# Mutating a nanobody against an alkylhydroperoxidase

The target was an alkylhydroperoxidase from Desulfovibrionaceae, possibly a single domain of the protein. The binding site lay mostly on helices, where small and hydrophobic residues mingled with polar and charged ones.

Target sequence: MFLMRTADPESLAPAFPTSSQADPGNGVSLMRRILSASPNLLERIAGLIGHYAHHRTLSPELIAAVNYTVAASRGNTCCEAYNAGRLSRMGMSDDDLAHLVSDDPASPLSPADAALLSFVRRTVDSPDGVTAEDIARLRGLGLDDADIMDATYLGANMLAATVLCKAFYRDEAGRA

Starting nanobody (VHH), the first lead: EVQLVESGGGLVQAGGSLRLSCVASGINIELYLIAWYRQPPGNERDWVATIGVSTIFYADSVKGRFTVSRDNAKNTLYLQMNSLEPEDTATYYCWDYDNVIWGQGTLVTVSS

The two are predicted to dock like this:
């Protein structure tokens, strides 16, 4: 599956003995396993993940939705599945997930979060198309420039993650 | 199933110390992002600290007073709290980022 030497959970940490339902790798993102080939890089990325995990403005739902929808749009099935799982554990139904992907008015997100998600998705697809009117619209919803930047960077980070997943991981069918 | 169980809370005088524990099951804490949060009475949960692979991140309000450590053999995260102040009074939780799981919490009360 991995094209590079990676630390498995056991070599990074003691194997966690659980019941027959043990799932030691399922909750760990594939990205962190790929990044374990460079422990110094993994450590710095963990700090970045912490920034978003404790973000005062961007909700956990929005953060997972950005990651989910951008990963889905790029065929990054591992990051898509990981973030779909996080959204489901936050209480979103399969219908909610479908509405996130379609970016329609039945979105489970608040109006401000839905607008920010839509902006991020458009921006990672067509960054040259961003206008001052886009920024003014988001500010009118109560978002400051740091919020807009943090959300946009999160979407761009998923493009980088997609490169790494597609380059260094293969499922049994030979796809990432 | 992932579970996080906090312990070690109690009543302490200002200037005192406490050590909280978070025992994890269903995950290996060394690869997971586990955080300490606290919820003061009548307020929202506030982030306290997060332990990554080898680096620990602290909220500004606790830097220099609180220390996080990990015992991988016991699958346990610790929060050593020194120089406690009345504003540190809260229910303290550990949180698993990846699985979106909270512990039950342990109450810390700091008296003047």
């Amino acid at each position: 599956m991995f094209l590079m030497r990676t630390a498995d959970p056991e070599s990074l940490a003691p194997a966690f003995p659980t019941s027959s339902q043990a799932d030691p790798g399922n909750g760990v993102s594939l990205m962190r396993r790929i990044l374990s080939a460079s422990p110094n890089l993994l450590e710095r990325i963990a700090g970045l993940i912490g920034h978003y995990a404790h973000h005062r403005t961007l909700s956990p739902e929005l953060i997972a939705a950005v990651n989910y929808t951008v990963a889905a749009s790029r065929g990054n099935t591992c990051c898509e599945a990981y973030n779909a799982g996080r959204l489901s554990r936050m209480g979103m139904s399969d219908d909610d997930l479908a509405h996130l992907v379609s970016d329609d008015p039945a979105s489970p997100l608040s109006p401000a979060d839905a607008a920010l998600l839509s902006f991020v998705r458009r921006t990672v697809d067509s960054p040259d198309g961003v206008t001052a009117e886009d920024i003014a619209r988001l500010r009118g919803l109560g978002l400051d420039d740091a919020d807009i930047m943090d959300a946009t960077y999160l979407g761009a980070n998923m493009l980088a993650a997609t490169v790494l997943c597609k380059a260094f991981y293969r499922d049994e069918a030979g796809r990432a | 199933e992932v579970q996080l169980v906090e312990s070690g809370g109690g009543l302490v005088q200002a200037g005192g110390s406490l050590r909280l524990s978070c025992v994890a099951s269903g995950i290996n804490i060394e690869l997971y992002l586990i955080a300490w949060y606290r919820q003061p009475p009548g307020n929202e949960r506030d982030w306290v600290a997060t332990i990554g692979v080898s680096t620990i991140f602290y909220a500004d309000s606790v830097k220099g007073r609180f220390t996080v450590s990990r015992d991988n053999a016991k699958n346990t995260l610790y929060l050593q709290m020194n120089s406690l102040e009345p504003e540190d009074t809260a229910t303290y939780y550990c949180w698993d980022y990846d699985n979106v799981i909270w512990g039950q919490g342990t109450l810390v009360t700091v008296s003047s």

All structures and binding outcomes here were computed predictions, not measurements.

## Y32R and L33V

Of the current lead and the Y32R/L33V variant, neither was predicted to bind better, so the lead stayed. In the binder's CDR1 loop, arginine only grazed target G27 and V28, where tyrosine had packed, while the smaller valine still reached target I49.

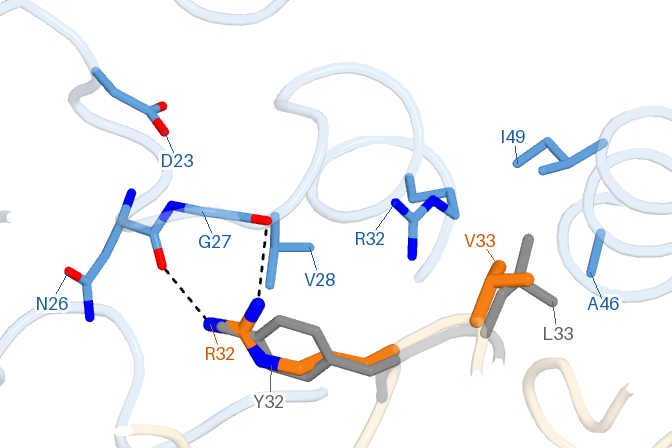
Y32R and L33V near target G27, V28 and I49, with old side chains gray, new ones orange and target residues blue. Each close-up shows one of several predicted models, with close polar atoms joined by dashes; the discussion ignores those that don't recur across predictions.

## F57Y and N99R

Predicted binding after F57Y and N99R remained comparable, and neither was kept. In CDR2, tyrosine covered target G47 as phenylalanine had. The CDR3 arginine added a hydrogen bond to the backbone of target N26, perhaps offset by packing lost elsewhere against target E43 and A53.

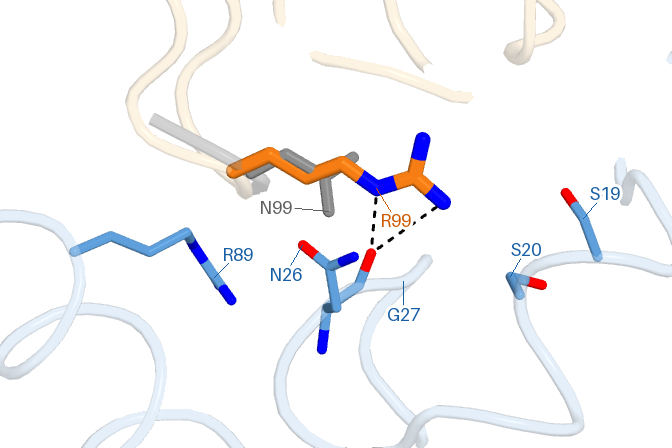
N99R near target N26 and R89.

## L31I and G52I

With L31I and G52I, the binder was predicted to grip far better, and this variant became the current lead. In CDR2, glycine had made no steady contact, whereas isoleucine lay against target R32 and A46, plausibly filling empty space with hydrocarbon. Binder residue 31 traded packing against target P9, L12 and V28 for a backbone hydrogen bond to target R32.

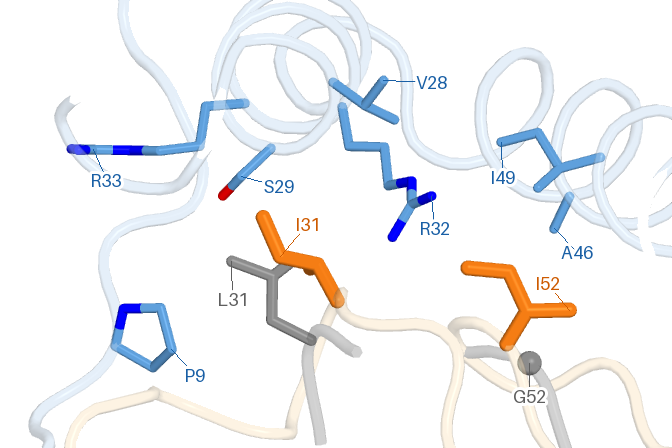
L31I and G52I near target V28, R32 and A46.

## I31L and N99D

The I31L/N99D variant was a better predicted binder than the current lead and replaced it. The restored leucine kept the backbone bond and added packing against target V28 and R33. Aspartate met target P24 and hydrogen-bonded to the backbone of target G27. Since isoleucine 31 was dispensable, G52I probably drove the preceding gain.

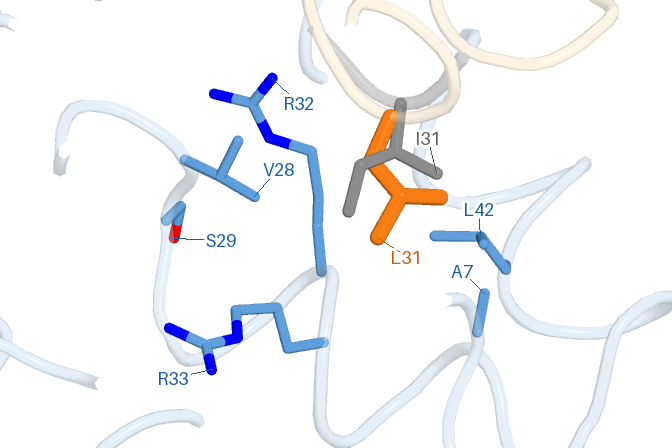
I31L near target V28, R32 and R33.

## T50H and D99I

Computed binding deteriorated after T50H and D99I, and both were dropped. In CDR2, histidine gave up threonine's hydrogen bond to target H54, contacting target G50 and A53 instead. Isoleucine rested on target G27 without the hydrogen bonds that aspartate had made to G27 and R89. Either polar loss could have mattered.

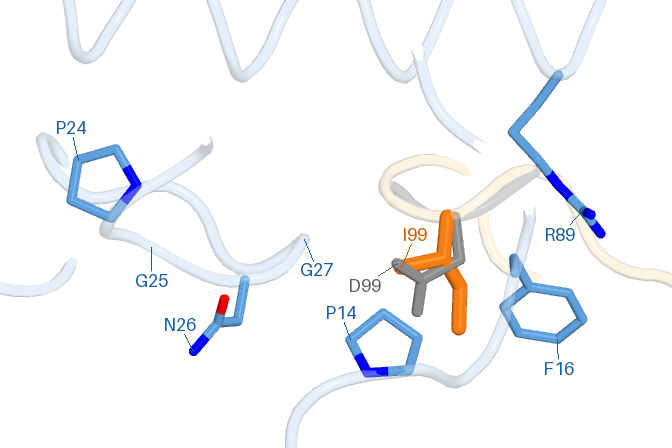
D99I near target P24, G27 and R89.

## Y32T and L33M

With Y32T and L33M, the modelled grip was worse, so the lead stood. Threonine seemed too short to replace tyrosine's packing and hydrogen bonds at target G27 and V28. Methionine reached target A53, apparently without compensating.

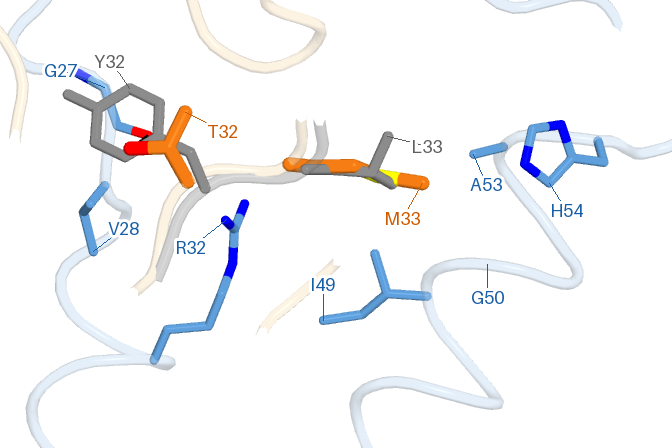
Y32T and L33M near target G27, V28 and A53.

## T50N and D98V

Against the T50N/D98V variant, the current lead was by far the better predicted binder. The variant could not be placed reliably, leaving its contacts unknown. Valine did remove the CDR3 carboxylate that had formed a salt bridge with target R32 and a hydrogen bond with target Y82.

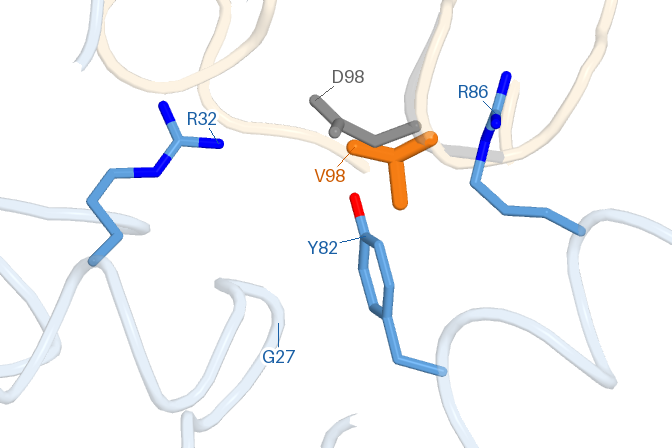
D98V with target R32 and Y82.

## Y32M and T55E

Expected binding weakened after Y32M and T55E, and neither was retained. Methionine touched target V28 but lost tyrosine's hydrogen bonds. Glutamate gained packing against target A46 and G47, yet put its negative charge beside target E43, a likely repulsion.

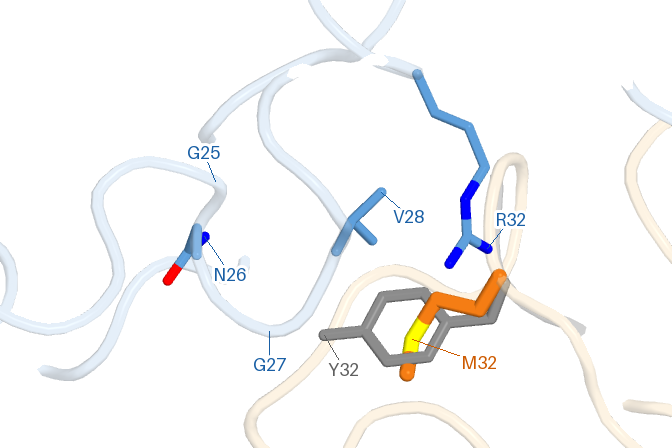
Y32M near target G27 and V28.

## I34M, T55V and F57M

With I34M, T55V and F57M, the predicted grip improved, and all three entered the current lead. Valine settled against target E43, A46 and G47, which the similarly sized threonine had only brushed, suggesting that this patch suited a nonpolar group. Flexible methionine 57 lay against target G50 and H54, whereas phenylalanine had covered G47 and G50. Binder residue 34 made no steady contact in either form.

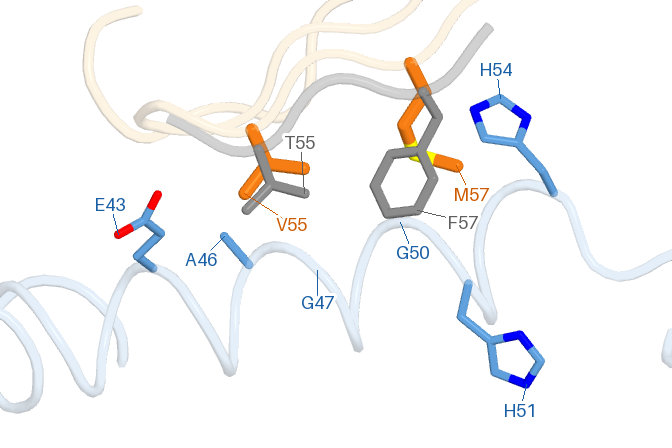
F57M and T55V near target E43, A46, G50 and H54.

## I27L, E30L and I52W

Of the current lead and the I27L/E30L/I52W variant, the lead was predicted to bind far better. Tryptophan met the same target residues as isoleucine (R32, A46 and I49), but the binder shifted, possibly to accommodate the bulky ring. Leucine 30 found target P14 and A15, while binder residue 27 still lacked steady contact.

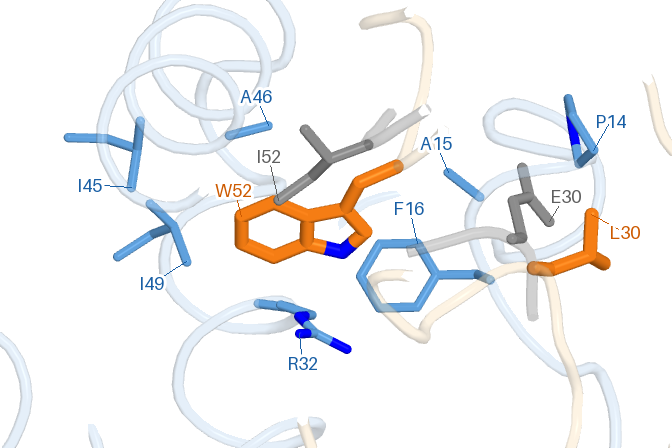
I52W and E30L near target P14, A15, R32 and I49.

## T50N and S54L

Predicted binding declined after T50N and S54L, so both were discarded. Threonine had hydrogen-bonded to target H54 and serine to target E43, but their replacements hardly reached those partners. Small hydroxyl side chains seemed to fit this part of CDR2 better.

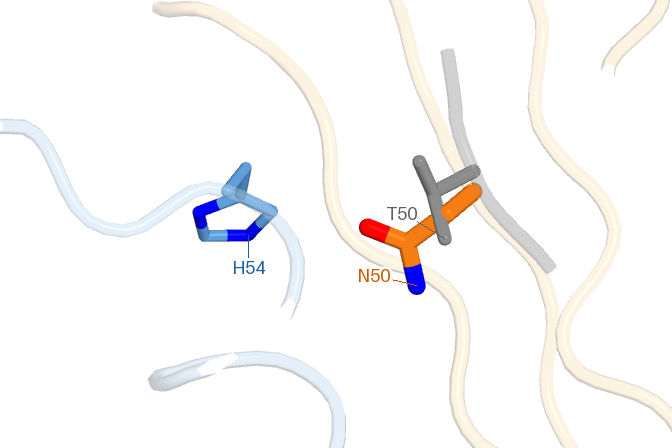
T50N beside target H54.

## I52V and I101V

With I52V and I101V, the computed grip was about the same, and the lead was unchanged. Valine 52 kept target A46 but lost packing against R32 and I49, so a smaller branched residue appeared tolerable. Binder residue 101, in CDR3, only skimmed target R89 either way.

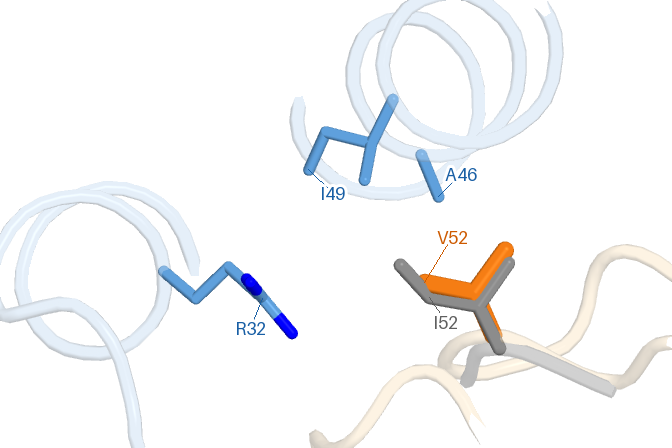
I52V near target R32, A46 and I49.

## I52L and I101Y

The I52L/I101Y variant was a poorer predicted binder than the current lead and was set aside. The contacts did not explain why: leucine kept isoleucine's partners, and tyrosine remained at the fringe of target R89.

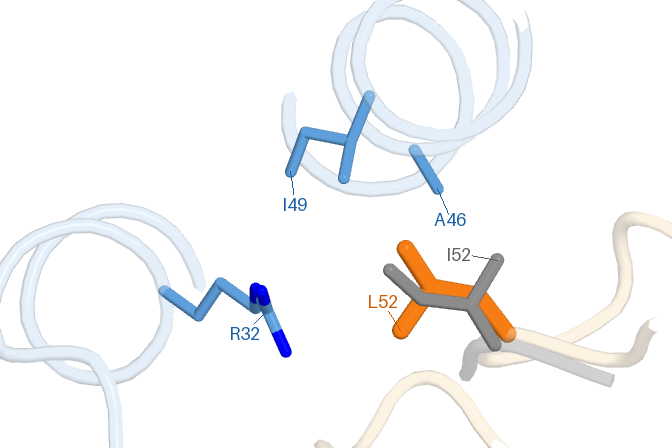
I52L near target R32, A46 and I49.

## G26H and D98L

Modelled binding deteriorated sharply after G26H and D98L, and the lead held. Histidine gained contact with target F16. Leucine leaned on target Y82 but could neither hydrogen-bond to it nor pair with the positive charge of target R32, the likelier source of the damage.

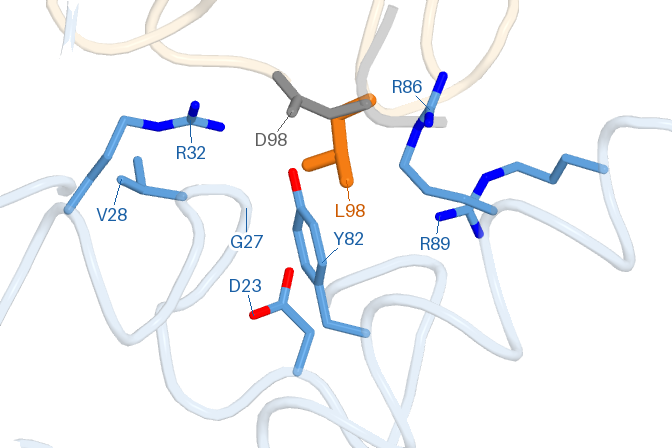
D98L near target R32 and Y82.

## T50Y and D98I

With T50Y and D98I, the binder was expected to grip far worse, and neither was adopted. No dependable binding geometry emerged. Losing the carboxylate again was a plausible cause, although tyrosine might also have crowded target H54.

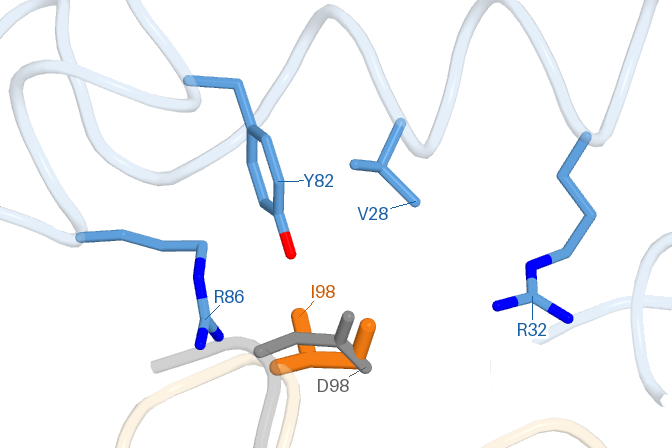
D98I with target R32 and Y82.

## G26D and Y97H

Between the current lead and the G26D/Y97H variant, the predictions favored neither, so the lead stayed. In CDR3, histidine preserved tyrosine's packing against target A53 and R86 and its hydrogen bonds to R86, suggesting that either polar ring served. Aspartate 26 found no steady partner.

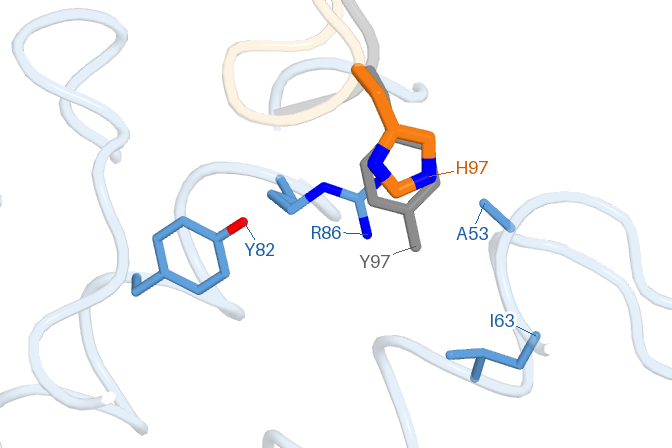
Y97H near target A53 and R86.

## N28Y, E30G and L31R

Predicted binding worsened after N28Y, E30G and L31R, and none was kept. Arginine retained the backbone bond to target R32 but lost leucine's packing against target R33, while tyrosine reached target A13. Binder residue 30 had no steady contact before or after, though glycine may have loosened CDR1.

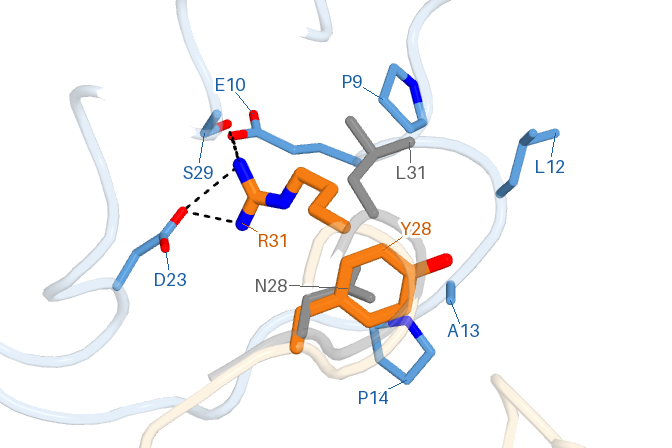
L31R and N28Y near target P9, L12 and A13.

## N28I, M57Q and D99S

With N28I, M57Q and D99S, the modelled grip was weaker, and the lead remained. Glutamine hydrogen-bonded to target H54 and the G47 backbone, serine contacted target F16 and R89, and isoleucine grazed target L12. However, binder T50 lost its hold on target H54 and binder V53 left target A46, which may have outweighed those additions.

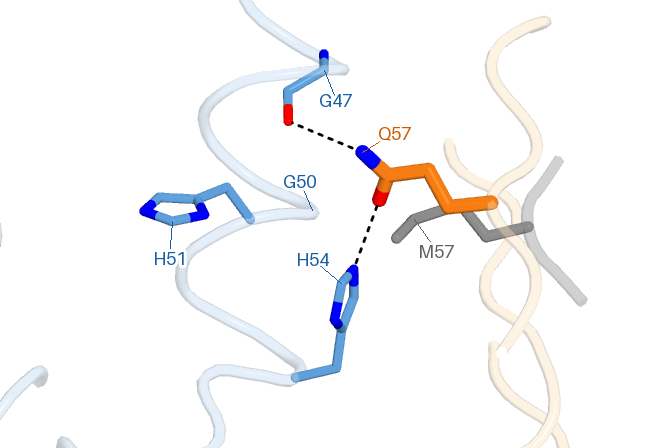
M57Q near target G47, G50 and H54.

## The final design and what the target wants

The best design was the lead established by I34M, T55V and F57M, which also carried G52I and N99D. It was predicted to bind far better than the start, with a confidently modelled interface.

Final sequence: EVQLVESGGGLVQAGGSLRLSCVASGINIELYLMAWYRQPPGNERDWVATIIVSVIMYADSVKGRFTVSRDNAKNTLYLQMNSLEPEDTATYYCWDYDDVIWGQGTLVTVSS

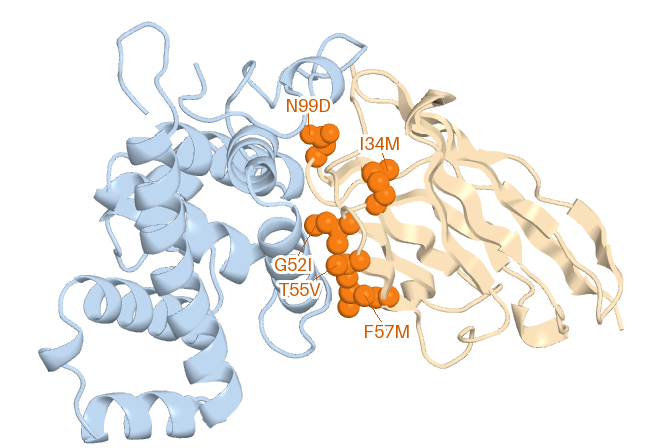
The final complex, with the target pale blue, the binder pale orange and side chains that differ from the start as orange spheres.

CDR2 and CDR3 carried most of the interface. Because mutations came in groups, preferences at single positions were inferences. In CDR2, the predictions favored isoleucine or valine at 52 against target A46, beside nonpolar V53, V55 and M57. They also favored small hydroxyl residues: T50, which joined framework W47 at target H54, and more tentatively S54 at target E43.

In CDR3, they favored aspartate at 98 facing target R32 and Y82, and accepted tyrosine or histidine at 97 against target R86. Binder V100, never varied, lay against target R86, R89 and M90. In CDR1, they supported leucine at 31 beside target R32 and R33, and keeping tyrosine at 32.

The predictions argued most strongly against a hydrophobic replacement for binder D98. They also disfavored replacing binder T50, putting a bulky ring at 52, or placing a negative charge next to target E43.